# Side-chain swaps in a nanobody against an AraC family regulator

Target, an AraC family transcriptional regulator from Mageeibacillus indolicus: MPENEGVKGSASRRLNDEELLQAIKLYLHDNYAQQLNMKKMAEHFKVSVYRLQNVFAKVESGSIHSYIKNYRLKMAAGFLTDTGLPIGEIARRIGYESHSKFARAFCQYSGFSPLKFRKLNRK

Starting nanobody: QVQLVESGGGLVQPGRSLRLSCAASGYISSLNAMAWYRQAPGKQRELVASIVGPRITAYADSVKGRFTISRDNGKNTVYLQMNSLKPEDTAVYYCNVLGKDYWGQGTQVTVSS

A model of the two together, with the target as the first chain:
Amino acid sequence: MPENEGVKGSASRRLNDEELLQAIKLYLHDNYAQQLNMKKMAEHFKVSVYRLQNVFAKVESGSIHSYIKNYRLKMAAGFLTDTGLPIGEIARRIGYESHSKFARAFCQYSGFSPLKFRKLNRK
Amino acid sequence: QVQLVESGGGLVQPGRSLRLSCAASGYISSLNAMAWYRQAPGKQRELVASIVGPRITAYADSVKGRFTISRDNGKNTVYLQMNSLKPEDTAVYYCNVLGKDYWGQGTQVTVSS
Repeated sequence: MPENEGVKGSASRRLNDEELLQAIKLYLHDNYAQQLNMKKMAEHFKVSVYRLQNVFAKVESGSIHSYIKNYRLKMAAGFLTDTGLPIGEIARRIGYESHSKFARAFCQYSGFSPLKFRKLNRK
Repeated sequence: QVQLVESGGGLVQPGRSLRLSCAASGYISSLNAMAWYRQAPGKQRELVASIVGPRITAYADSVKGRFTISRDNGKNTVYLQMNSLKPEDTAVYYCNVLGKDYWGQGTQVTVSS
């Protein structure tokens, strides 16, 4: 629980919705490759699952699950353009166990397969 | 419900340029990829260019080096700068959020000598 004590502002006063949203986004960005667990998040922030979902829905289009899926795929686009990592390694780094599921999701997300996306962004 | 409105098309001579704009009427997350497509008469709609975040772009081979997709700081506007236009670029051009199946009216681009 030391991490919860490190969020002193939240421990000494209630976070407003905007402050909570920013904290949720930071948490998701630091943990995007891990499986999402709403109950664990609610416990971490010391709020209800309802409040987590409600705060997020007010500001962001879509669910927390949709948000992290899109964040993973955005990170993958960055890896494809900025690194020479094998496609399968990129899939694993962003939290996909299946190369084929990653390729399908990335194509739906970016309009191109991972291989073609990399090729079209490299000279 | 997001509405997408394309504009900037027209009739131009080969070798000229046009800049297309796409304005969205609602929120589009900066995490969503945006794209331009085109559909020539009697052909299937094809992906021309996509942009992920503010700067990660990809292009179809037929337009690479001539077309540039851009986005106004993750805002609701996407552009397609089309240089060195060829008759083969004649089509109705559409923008969309990738993964969405809603289409606007598009904007006609005609390249003719």

The site was largely helical, spanning target Y67 to T81 and Q108 to N121, with loop residue E60 nearby. Nanobody CDR1 lay against target Y67, Y71 and K74, CDR2 against A77 and F117, and CDR3 against Y109, while framework L47 covered target F112.

All structures and binding outcomes here were computed, and none was measured experimentally. Numbering is sequential along each chain, without an antibody scheme. Swaps were made in the nanobody, and each round was compared with the parent, the best design up to then.

## Round 1: V52Y and L98A

V52Y in CDR2 with L98A in CDR3 ranked far lower. V52 had nestled among target K74, A77, Y109 and F117, and L98 had rested against target Y109 and S110. The variant could not be placed reliably. Crowding by tyrosine or lost contact at alanine could have been responsible.

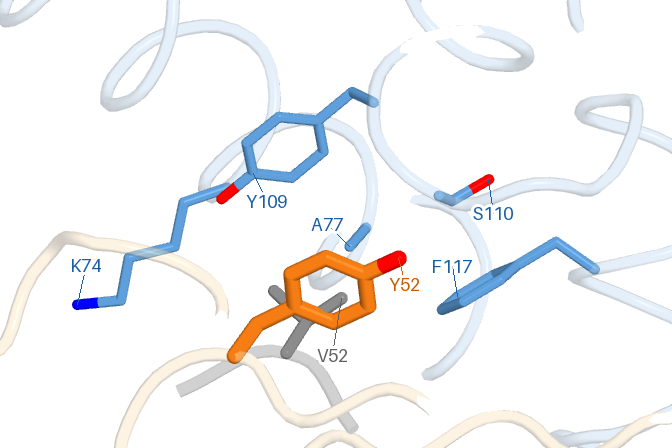
V52Y near target K74, A77, Y109 and F117, with the old side chain gray, the new one orange and target residues blue. Each close-up shows one of several predicted models, with close polar atoms joined by dashes; the text goes by what most predictions agree on, which may be fewer bonds.

## Round 2: V52L

V52L alone was a poorer predicted binder, and its position on the target was uncertain. Leucine is hydrophobic like valine but longer and differently branched, suggesting that the space beside target A77 and Y109 selected for shape.

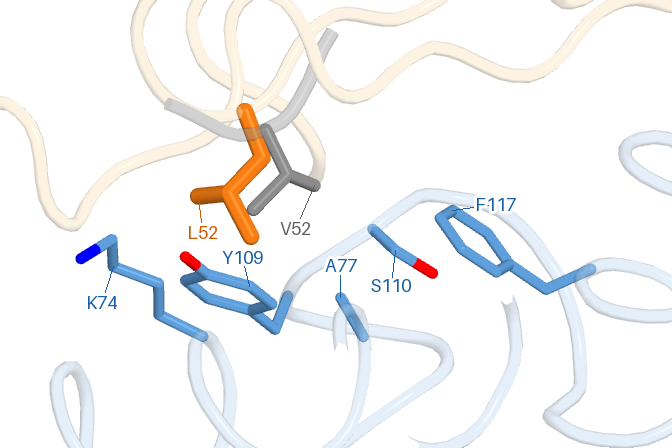
V52L laid onto the parent's pose, near target K74, A77, Y109 and F117.

## Round 3: L31F and V52Q

L31F in CDR1 with V52Q underperformed badly in silico. L31 had touched target Y67, N70, Y71 and K74, its backbone hydrogen bonding to Y109. No dependable complex emerged. A rigid ring may have crowded that surface, or a polar glutamine may have suited valine's largely nonpolar space poorly.

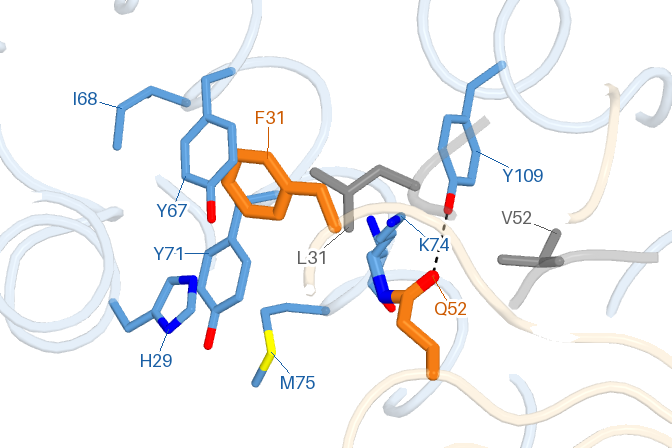
L31F and V52Q, with target Y67, Y71, K74 and Y109.

## Round 4: L98R

L98R ranked higher and became the parent. Leucine had lain against target Y109 and S110. Arginine kept the Y109 contact and hydrogen bonded to the backbone of target Q108. Its aliphatic stem and polar tip probably suited a spot offering both a ring and an accessible carbonyl.

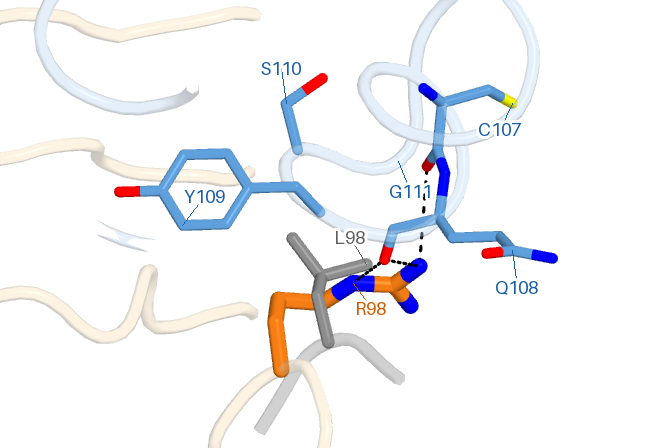
L98R beside target Q108, Y109 and S110.

## Round 5: T57A and K100T

With T57A in CDR2 and K100T in CDR3, predicted binding was stronger, and both were carried forward. Position 57 kept its hydrogen bond to target N121, which used the nanobody backbone and needed no threonine. K100 had grazed target S61, whereas T100 made no lasting contact. Framework D61 gained a salt bridge to target K116, which may have helped, though neither swap could be credited separately.

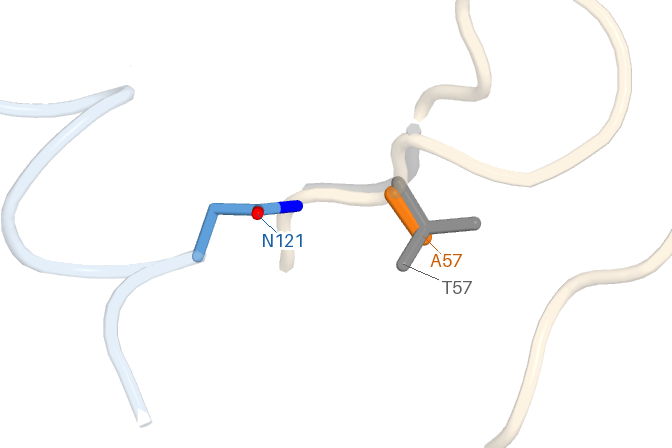
T57A beside target N121.

## Round 6: I56Y and R98S

I56Y in CDR2 with R98S was predicted to be tolerated, ranking about level, and the parent was retained. Tyrosine kept isoleucine's contacts with target A77, T81 and F117, reached G78 and hydrogen bonded to D82. Serine traded arginine's contacts for a hydrogen bond to the target Y109 backbone. Nanobody R55 also formed a salt bridge with target D82, and nanobody S50 touched target F112. Gains and losses may have cancelled.

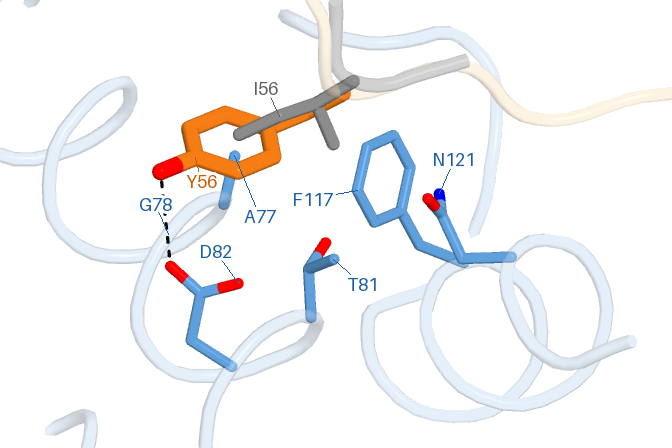
I56Y near target A77, G78, T81, D82 and F117.

## Round 7: L31F and V52W

L31F with V52W was a much poorer predicted binder, with no trustworthy pose. Large rings replaced the aliphatic side chains that had flanked target K74. Together with the earlier swaps at 52, this suggested little spare room there, although phenylalanine may have shared the blame.

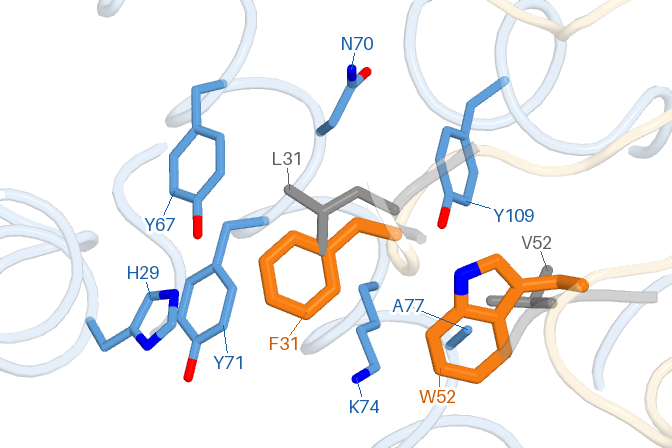
L31F and V52W, with target Y67, Y71, K74, A77 and Y109.

## Round 8: Y27D and G99Y

Y27D in CDR1 with G99Y in CDR3 ranked far lower. Y27 had leaned on target E60 and hydrogen bonded to it, but aspartate only brushed S61 and may have been repelled by E60. G99 had scarcely reached target Q108, whereas tyrosine met K69, L73, Q108 and Y109 and bonded to the A105 backbone. Nanobody I56 lost target T81. The new contacts either failed to offset these losses or carried their own cost.

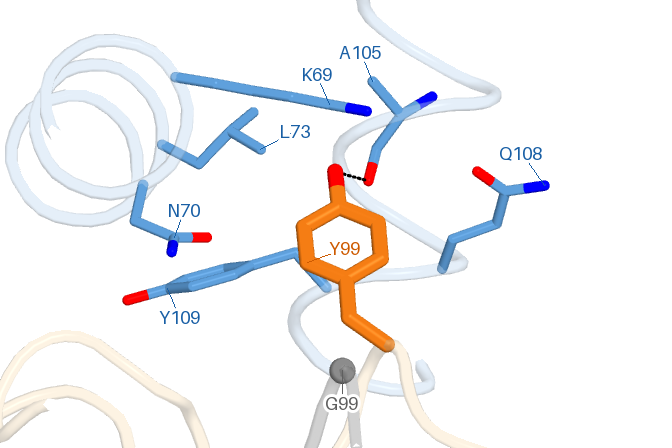
G99Y near target K69, L73, A105, Q108 and Y109.

## Round 9: I56V and R98E

I56V with R98E was predicted to be severely damaging, and the binding mode was unresolved. Valine shortened the side chain that had covered target A77, T81 and F117. Glutamate reversed the charge at 98 and could not donate a hydrogen bond to the target Q108 backbone. Either change could have mattered.

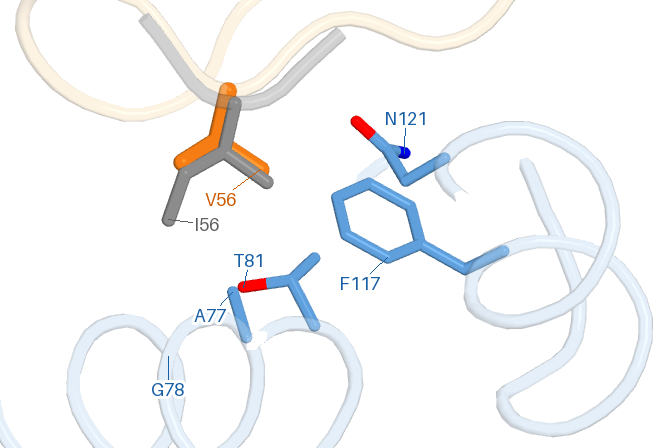
I56V near target A77, T81 and F117.

## Round 10: S29Y and G53L

S29Y in CDR1 with G53L in CDR2 made predicted binding far weaker. The original residues had only skimmed target E60 and K74, respectively, and the variant had no reliable placement. The contacts did not explain the drop, though added bulk or lost glycine flexibility might have.

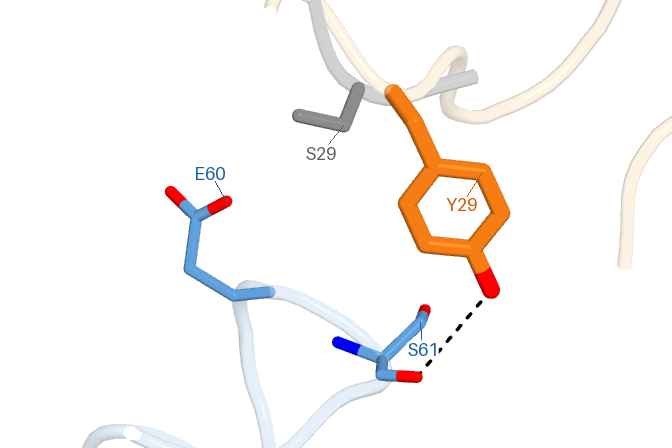
S29Y near target E60 and S61.

## Round 11: S50R and R98S

S50R in CDR2 with R98S underperformed heavily in silico, yielding no credible complex. S50 had hydrogen bonded to the backbone of target S110, and R98 to that of Q108. Because R98S had been tolerated alongside I56Y, a long arginine in serine's close-fitting place was the likelier cause.

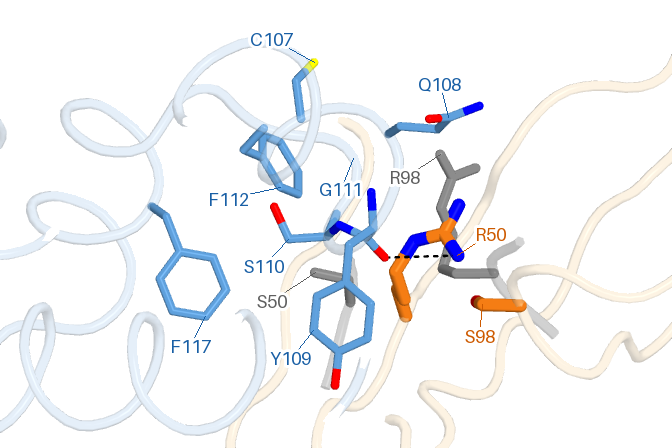
S50R and R98S, with target Q108, Y109, S110 and F112.

## Round 12: A33H and R98Q

A33H in CDR1 with R98Q ranked much lower, and its docking was uncertain. Both original residues had touched target Y109. Histidine may have been too large for alanine's place, while the shorter, neutral glutamine may have missed the target Q108 backbone.

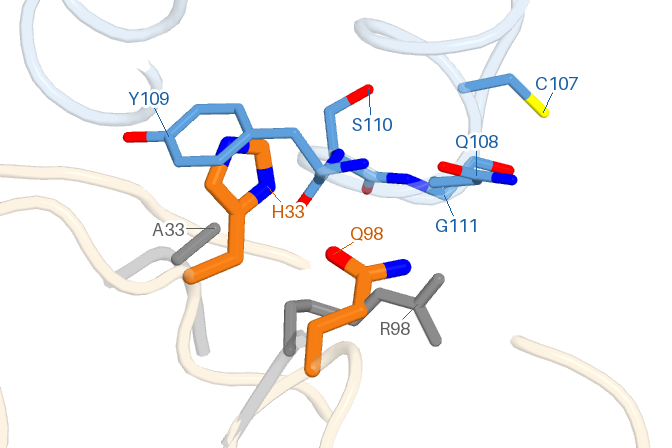
R98Q and A33H laid onto the parent's pose, near target Q108, Y109 and S110.

## Round 13: R55D and G99L

R55D in CDR2 with G99L was predicted to be advantageous, giving a new parent. Neither residue at 55 held a steady target contact. Leucine extended glycine's marginal touch on target Q108 into contact with K69, Q108 and Y109. Nanobody N32 gained a hydrogen bond to target N70, while nanobody I56 lost target T81. Added burial at 99 was a plausible benefit, but the charge reversal could also have contributed.

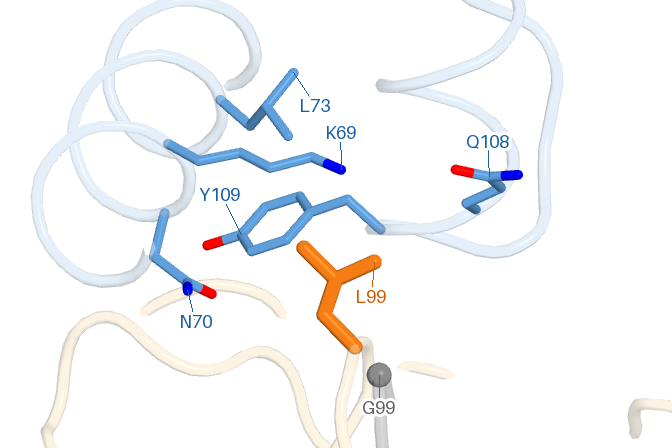
G99L near target K69, Q108 and Y109.

## Round 14: S30G and L31V

S30G with L31V, both in CDR1, outperformed the parent in silico, and both were kept. Position 30 still only grazed target K74. Valine retained contact with target Y67 and Y71 and the backbone bond to Y109, exchanging K74 for N70. Nanobody S29 gained a hydrogen bond to target E60. The smaller residues may together have let the loop settle better.

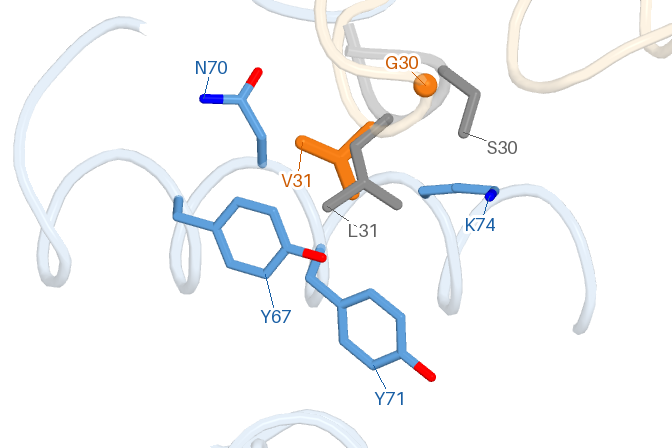
L31V and S30G near target Y67, N70, Y71 and K74.

## Round 15: A33V and A58L

A33V with A58L in CDR2 was a far poorer predicted binder. Position 33 still touched target Y109, and 58 still touched F112 and F117. Elsewhere, the bond from nanobody N32 to target N70 disappeared and L99 lost target K69. R98 stopped resting on target Y109, instead bonding to its backbone and touching S110. The extra bulk may have displaced neighboring contacts.

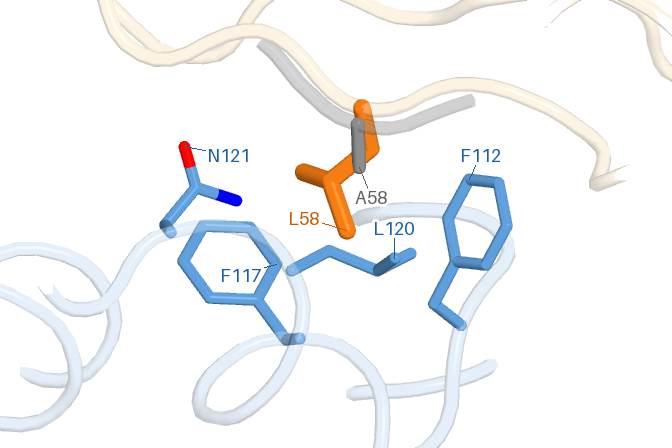
A58L near target F112 and F117.

## Round 16: Y59G and R98Y

Y59G in CDR2 with R98Y was predicted to be highly damaging, and no convincing pose was found. Y59 had made only glancing contact with target F112 and L120, but glycine may have loosened the nanobody's strand. Tyrosine at 98 may also have failed to reproduce arginine's bond to the target Q108 backbone.

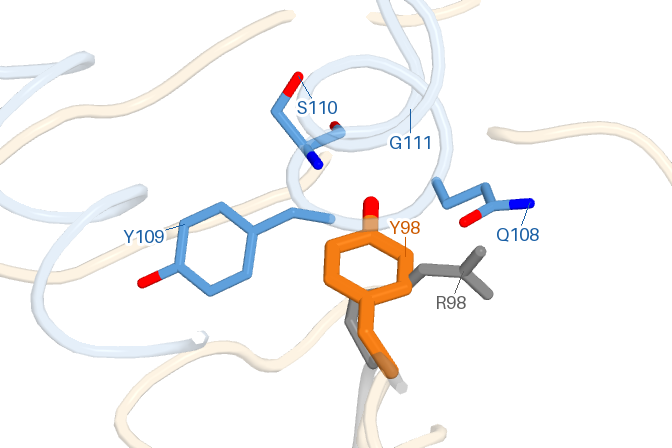
R98Y laid onto the parent's pose, near target Q108, Y109 and S110.

## Final design

The best design came from round 14 and carried S30G, L31V, R55D, T57A, L98R, G99L and K100T. It ranked far above the start, with a confidently predicted interface.

Final nanobody: QVQLVESGGGLVQPGRSLRLSCAASGYISGVNAMAWYRQAPGKQRELVASIVGPDIAAYADSVKGRFTISRDNGKNTVYLQMNSLKPEDTAVYYCNVRLTDYWGQGTQVTVSS

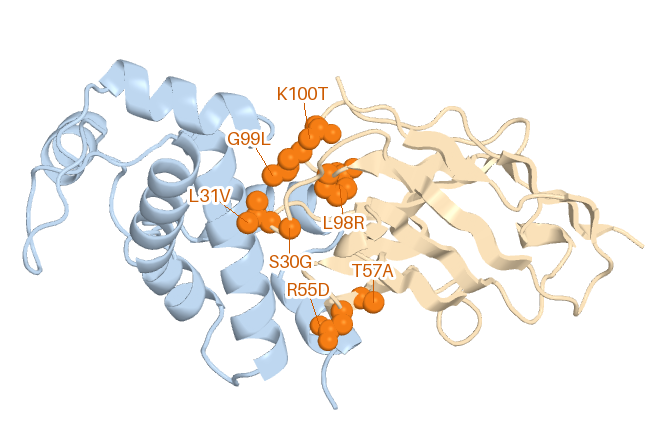
The final complex, with the target pale blue, the nanobody pale orange and side chains differing from the start as orange spheres.

## What the target favored

The predictions favored compact nonpolar side chains against the target's aromatic residues. Nanobody V31 met target Y67 and Y71, A33 and V52 met Y109, I56 met F117, and L47 and A58 met F112. In CDR3, they favored arginine at 98, reaching the target Q108 backbone, and a design with leucine at 99 against target K69 and Y109.

The favored polar contacts joined nanobody Y27 and S29 to target E60, N32 to N70, S50 to the S110 backbone, and D61 to K116. Backbone bonds at nanobody 31 and 57 survived smaller side chains.

The predictions argued most directly against enlarging V52. Added bulk at nanobody 31, 33, 50, 53 or 58 and acidic residues at 27 or 98 were also disfavored, though only in paired swaps that left their individual effects uncertain.